Side-chain changes in a minibinder against a cupin protein

The target is a mannose-6-phosphate isomerase-like protein of the cupin superfamily, and the binder is a helical design of 94 residues. All structures and binding effects here come from computer prediction, not laboratory experiment.

Target sequence: MPASVIDRRDGRPDGENWTENFEELPGGAGISIILESTSEAGAGPRLHRHPYAETFVIRRGSAVFTIGADKVAARAGQVLVVPAGTPHKFTTGPDGYEAVHIHAGPRFVTEWLE

Starting design: QSESEEAERQYERRKEAMEKLKRVSSPEDLEDALDVVKDLLKEELKNSGASPKAKAEAREILAFAKKIEEEIESGDVIKKGRKLAFALGPQFLH

The binder's first helix lies beside the target's Arg9 and Glu23, and its third beside Arg46 and Glu114. Its fourth helix and tail rest on the strand carrying Glu36 and the loop from Gly44 to Arg46. Each variant is compared with the parent, the best design so far. Changed residues always belong to the binder.

The variant with Ala54 to Val and Phe86 to Leu, set against the parent, is a weaker predicted binder. In the parent, Ala54 touches the target's Arg46, and Phe86 covers its Glu36, Ser37 and Thr38. Leucine may cover that strand less well than a flat ring, but the variant has no reliable pose to show which change matters.

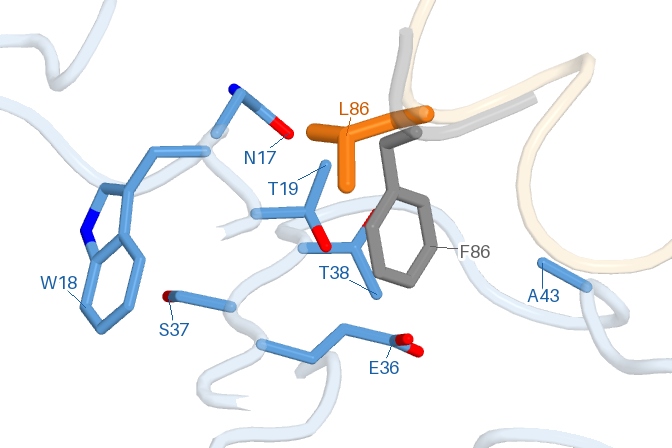
Phe86 to Leu near the target's Glu36, Ser37 and Thr38, with the old side chain gray, the new one orange and target residues blue. Dashes in these pictures mark polar contacts in a single prediction; the description keeps to bonds found in a majority of the models.

With Phe86 to Ser and His94 to Ile, the modelled grip is far looser than before. His94, in the tail, hydrogen-bonds to the target's Glu36, rests against its Pro45 and Phe90, and bonds through the backbone to Thr110. Isoleucine cannot make the side-chain bond, serine lacks phenylalanine's surface, and the binder's placement becomes uncertain.

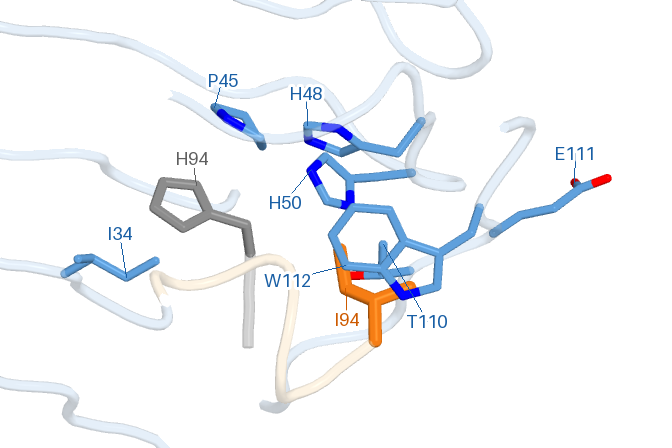
His94 to Ile, laid onto the parent's pose, near the target's Pro45, His48 and Thr110.

Given Tyr11 to Ile and His94 to Tyr, the model expects greatly diminished binding. Isoleucine cannot keep Tyr11's hydrogen bond to the target's Glu23. Tyrosine retains a polar ring at 94 but may be too long for histidine's place, though no dependable pose confirms this.

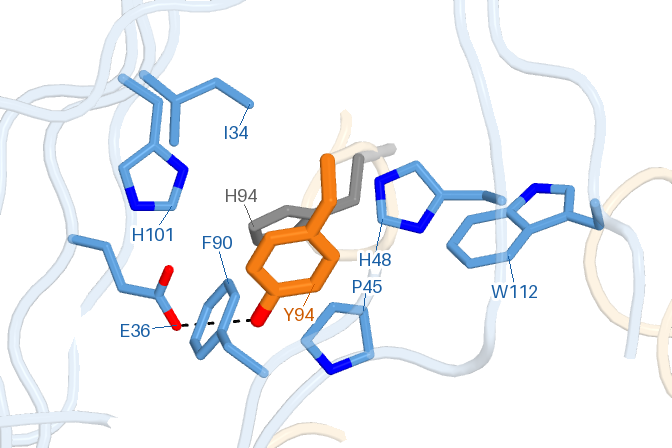
His94 to Tyr near the target's Glu36, Pro45 and Phe90.

The Ala85 to Asn and Gln91 to Ala variant is predicted to be a much weaker binder, with no settled position. Ala85 only grazes the target's Thr19, whereas Gln91 hydrogen-bonds to its Arg46 and the backbone of Gly44. Removing that amide plausibly releases the loop, although asparagine might also crowd position 85.

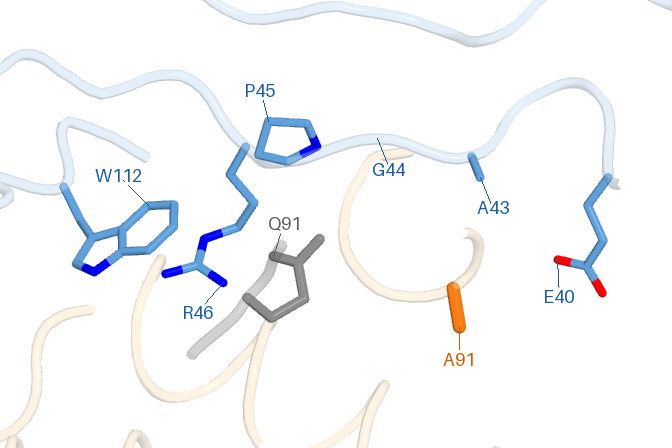
Gln91 to Ala, laid onto the parent's pose, near the target's Gly44, Pro45 and Arg46.

Arg82 to Tyr with His94 to Asp makes the computed grip far looser. Tyrosine cannot form Arg82's salt bridge with the target's Asp10, and aspartate would put a negative charge where histidine meets Glu36. Repulsion is a reasonable guess, but the pose is too doubtful to tell.

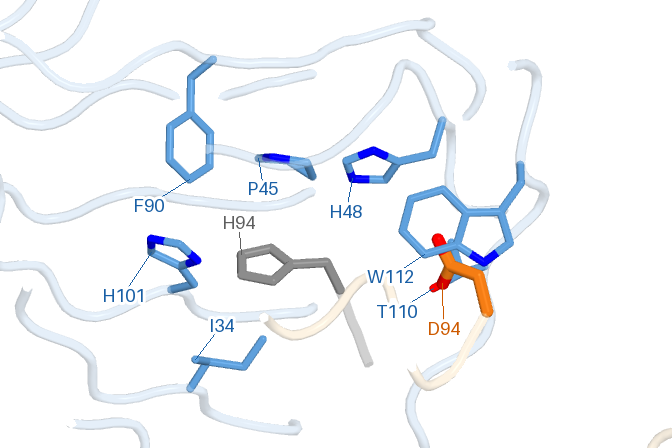
His94 to Asp, laid onto the parent's pose, near the target's Pro45, His48 and Phe90.

Given Arg23 to Thr and Ala54 to Glu, expected binding is sharply diminished. On paper both look helpful: threonine removes a positive charge beside the target's Arg9, and glutamate could pair with its Arg46. Yet no convincing complex emerges, and the contacts do not explain why.

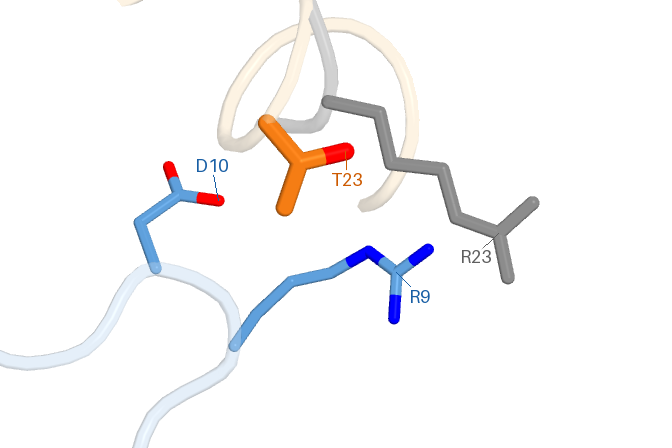
Arg23 to Thr, laid onto the parent's pose, near the target's Arg9 and Asp10.

The Ala54 to Val and Leu93 to Arg variant is a far weaker binder in the model, which cannot place it reliably. Leu93 brushes the target's Asn21 and Ile34, where a long charged chain may fit poorly. Every larger residue tried at 54 accompanies a predicted loss, suggesting little room beside Arg46, though none is tested alone.

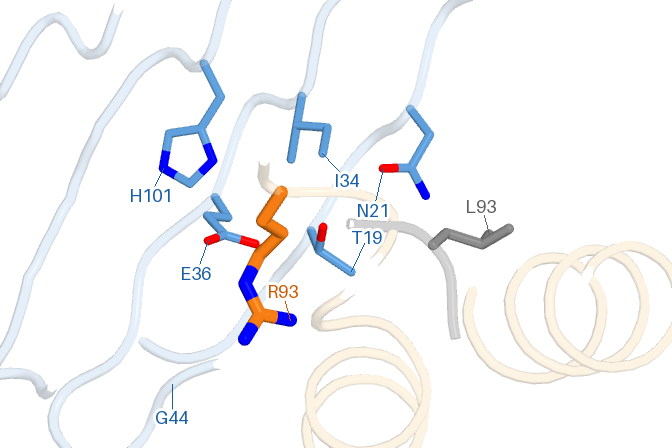
Leu93 to Arg, laid onto the parent's pose, near the target's Asn21, Ile34 and Glu36.

With Arg14 to Ile and His94 to Arg, the predicted grip is much looser and the pose unresolved. Arg14 has only glancing contact with the target's Trp112. Arginine at 94 could in principle pair with Glu36, so this result, with the earlier replacements, suggests that histidine's compact shape matters along with its hydrogen bonding.

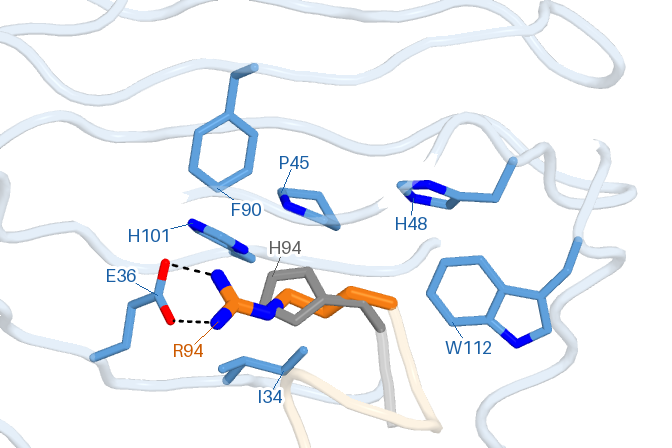
His94 to Arg near the target's Glu36, His48 and Phe90.

Given Met18 to His and Pro90 to Ile, the model expects greatly improved binding. His18 settles against the target's Thr19, which methionine only skimmed. Ile90 keeps proline's contact with the target's Gly44 and Pro45 and also reaches its Ala43 and Phe90, while the binder's Gln91 gains a backbone hydrogen bond to Arg46. Isoleucine probably fills this nonpolar patch better and may regularize the helix, but the credit cannot be divided. This variant becomes the parent.

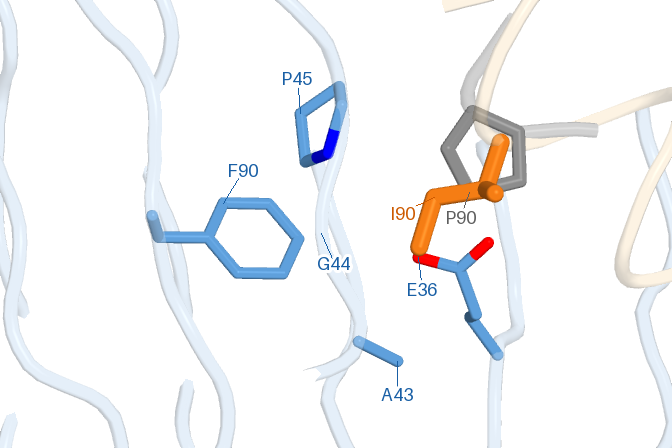
Pro90 to Ile near the target's Ala43, Gly44, Pro45 and Phe90.

The Lys53 to Tyr and Arg82 to His variant is a weaker predicted binder than this parent. Tyr53 still touches the target's Glu114 but loses the salt bridge, and both it and Ala54 part from Arg46. His82 trades the Asp10 salt bridge for a hydrogen bond to Arg9 and contact with Pro13. The lost packing around Arg46 may be the cost.

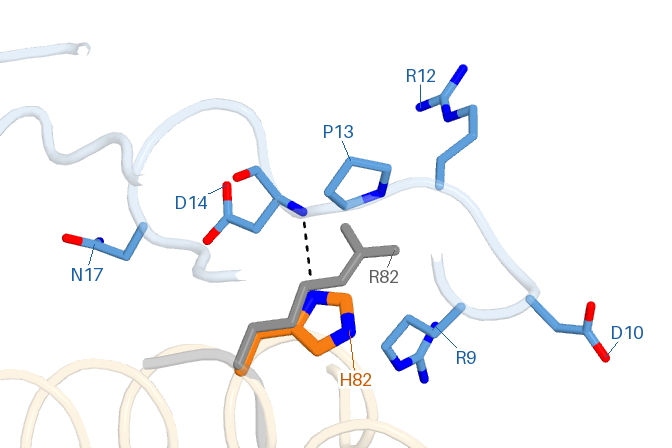
Arg82 to His near the target's Arg9, Asp10 and Pro13.

With Ala87 to Tyr and Leu93 to Phe, the modelled grip is tighter than before. Alanine has no steady contact, but Tyr87 reaches the target's Glu40, lying against it and forming a hydrogen bond. Phe93, like leucine, only brushes Asn21, Ile34 and Trp112. Elsewhere the binder's Glu57 gains a salt bridge with Arg46, and Gln91 loses its bond to Gly44. Tyr87 is the likelier contributor, though it is not isolated. Both changes pass into the new parent.

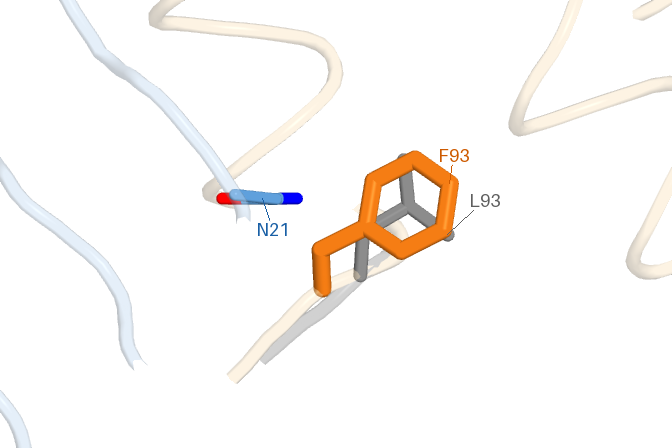
Leu93 to Phe near the target's Asn21.

Given Glu8 to Asp and Lys53 to Arg, expected binding is essentially unaltered, so the parent stays. The shorter Asp8 loses the salt bridge to the target's Arg107, while Arg53 preserves lysine's packing on Arg46 and pairing with Glu114. The Arg107 bridge appears dispensable.

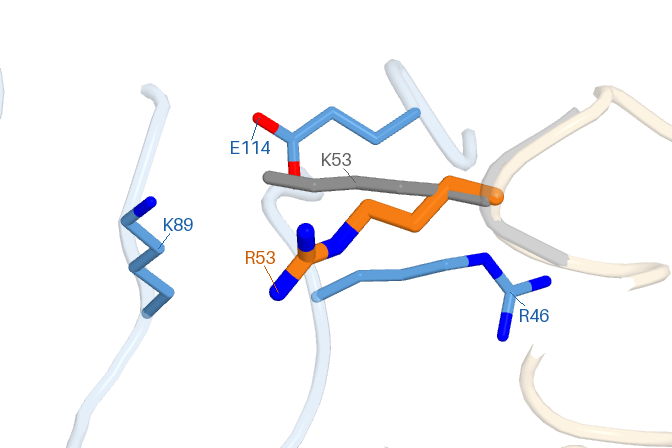
Lys53 to Arg near the target's Arg46, Lys89 and Glu114.

The Ala85 to Pro and Ile90 to Thr variant is predicted to be a far weaker binder, without a trustworthy pose. Proline may disrupt the fourth helix near the target's Thr19, and threonine offers less nonpolar surface to Gly44 and Pro45. Either could be responsible.

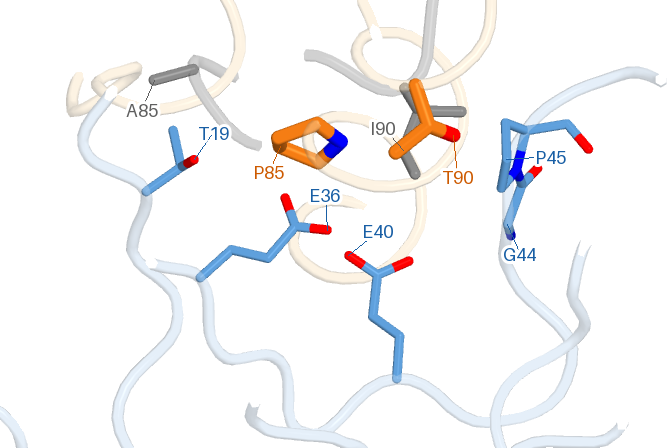
Ile90 to Thr and Ala85 to Pro near the target's Thr19, Gly44 and Pro45.

With Lys22 to Ile and Tyr87 to Arg, the computed grip is about as tight as before, and neither change is kept. Ile22 exchanges a salt bridge with the target's Glu20 for packing against Arg9, Trp18 and Glu20. Arg87 engages Glu40 by charge, suggesting that more than one long polar side chain can serve there.

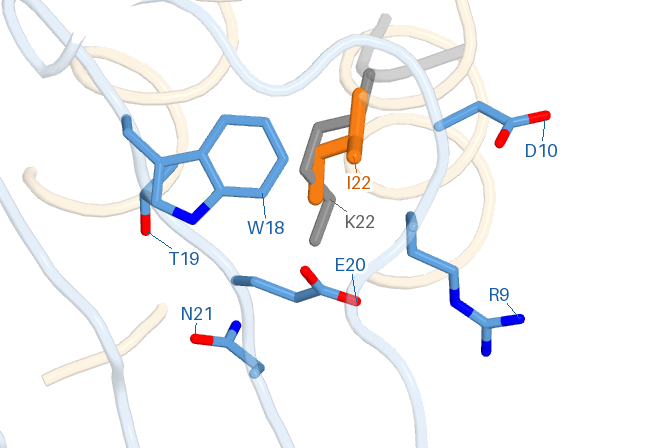
Lys22 to Ile near the target's Arg9, Trp18 and Glu20.

Given Tyr11 to Gln and Phe92 to Ile, the model expects diminished binding. Gln11 loses tyrosine's hold on the target's Glu23, while position 92 grazes Trp112 either way. The binder's Glu8, Lys15 and His18 also lose contacts as Lys83, Phe93 and His94 gain some. This wider shift away from the first helix may explain the decline.

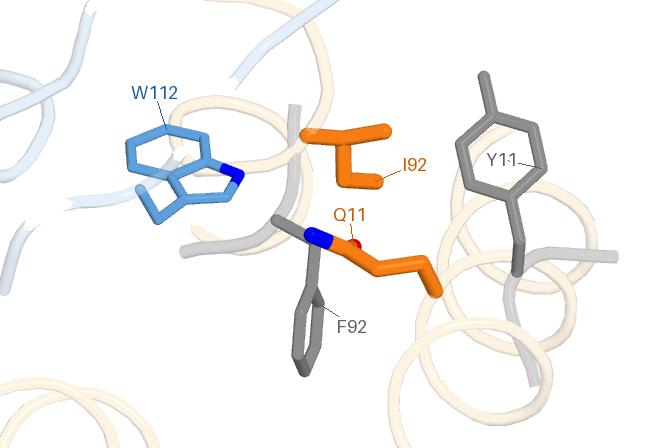
Tyr11 to Gln and Phe92 to Ile, with the parent laid onto the new pose and the target's Trp112 shown.

The Glu8 to Leu and Glu57 to Asp variant is a roughly equivalent predicted binder and is not adopted. Salt bridges to the target's Arg107 and Arg46 disappear, as does the one from the binder's Lys53 to Glu114. Such pairs may add little when water competes for the charges.

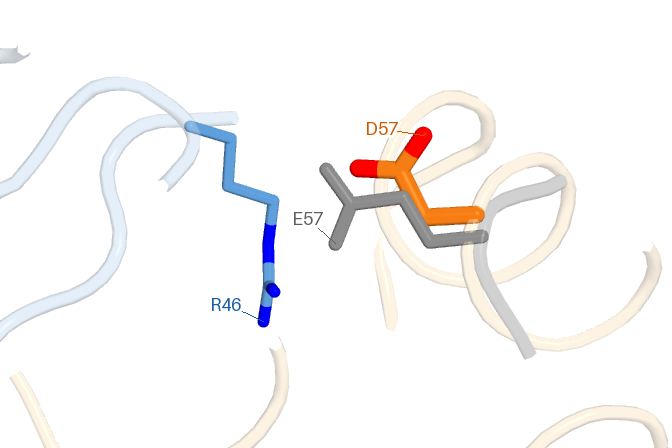
Glu57 to Asp near the target's Arg46.

With Tyr11 to Asn and Lys22 to Asp, the modelled grip is no tighter or looser overall, leaving the parent in place. Asn11 has no steady contact, while Asp22 turns from the target's Glu20 to form salt bridges with Arg9 and Arg12, and the binder's His18 hydrogen-bonds to Thr19. Either these gains compensate, or Tyr11 matters less than its earlier replacements imply.

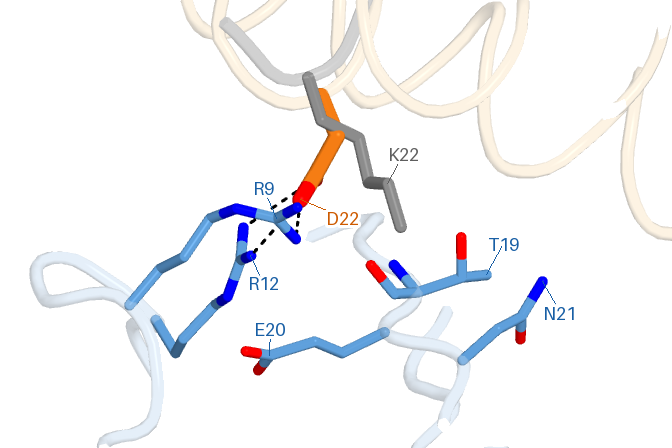
Lys22 to Asp near the target's Arg9, Arg12 and Glu20.

Given Lys53 to Arg and Arg82 to Leu, expected binding is about unaltered, and the parent stands. Arg53 keeps the bridge to the target's Glu114, and Leu82 gives up Asp10 to rest against Pro13. The Asp10 pairing therefore seems replaceable, which points toward the partner changes in the earlier variants at 82.

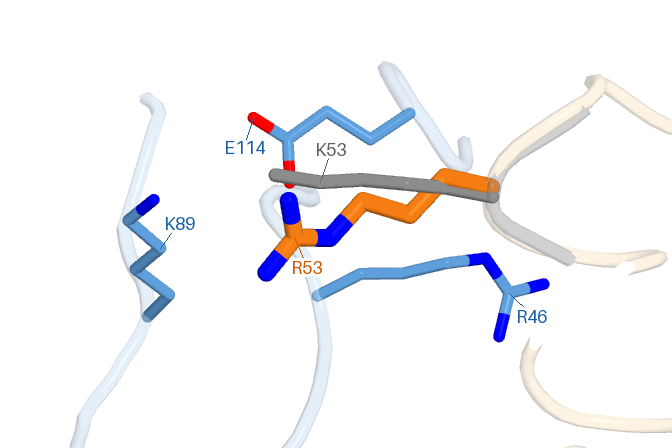
Lys53 to Arg near the target's Arg46, Lys89 and Glu114.

The best design overall carries Met18 to His, Ala87 to Tyr, Pro90 to Ile and Leu93 to Phe. It has a confidently modelled interface and is predicted to bind far better than the start.

Final design: QSESEEAERQYERRKEAHEKLKRVSSPEDLEDALDVVKDLLKEELKNSGASPKAKAEAREILAFAKKIEEEIESGDVIKKGRKLAFYLGIQFFH

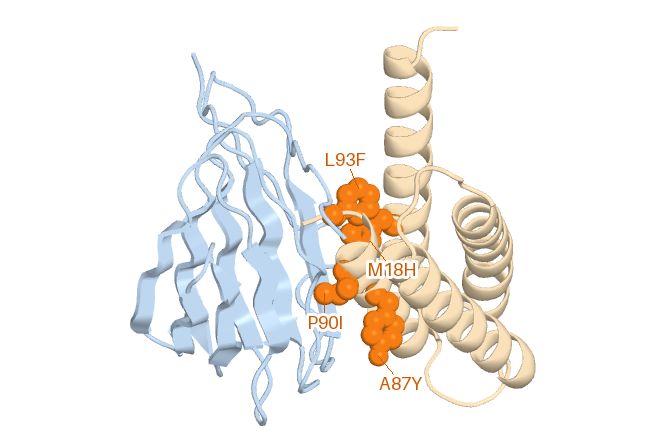
The final complex, with the target pale blue, the binder pale orange and the changed side chains as orange spheres.

The predictions favor an interface carried by the binder's fourth helix and tail, though paired changes leave each residue's share uncertain. They favor aromatic Phe86 over the target's Glu36 and Thr38, nonpolar Ile90 against Gly44 and Pro45, Gln91 beside Arg46, and compact His94 bonding to Glu36. Position 87 suits a long hydrogen-bond donor reaching Glu40. Elsewhere, the better designs have histidine at 18 against Thr19 and lysine or arginine at 53, while individual salt bridges from 8, 22, 57 and 82 look negotiable. The predictions argue against replacing His94, shrinking Phe86 or Gln91, enlarging Ala54 or Ala85, and placing threonine at 90 or arginine at 93.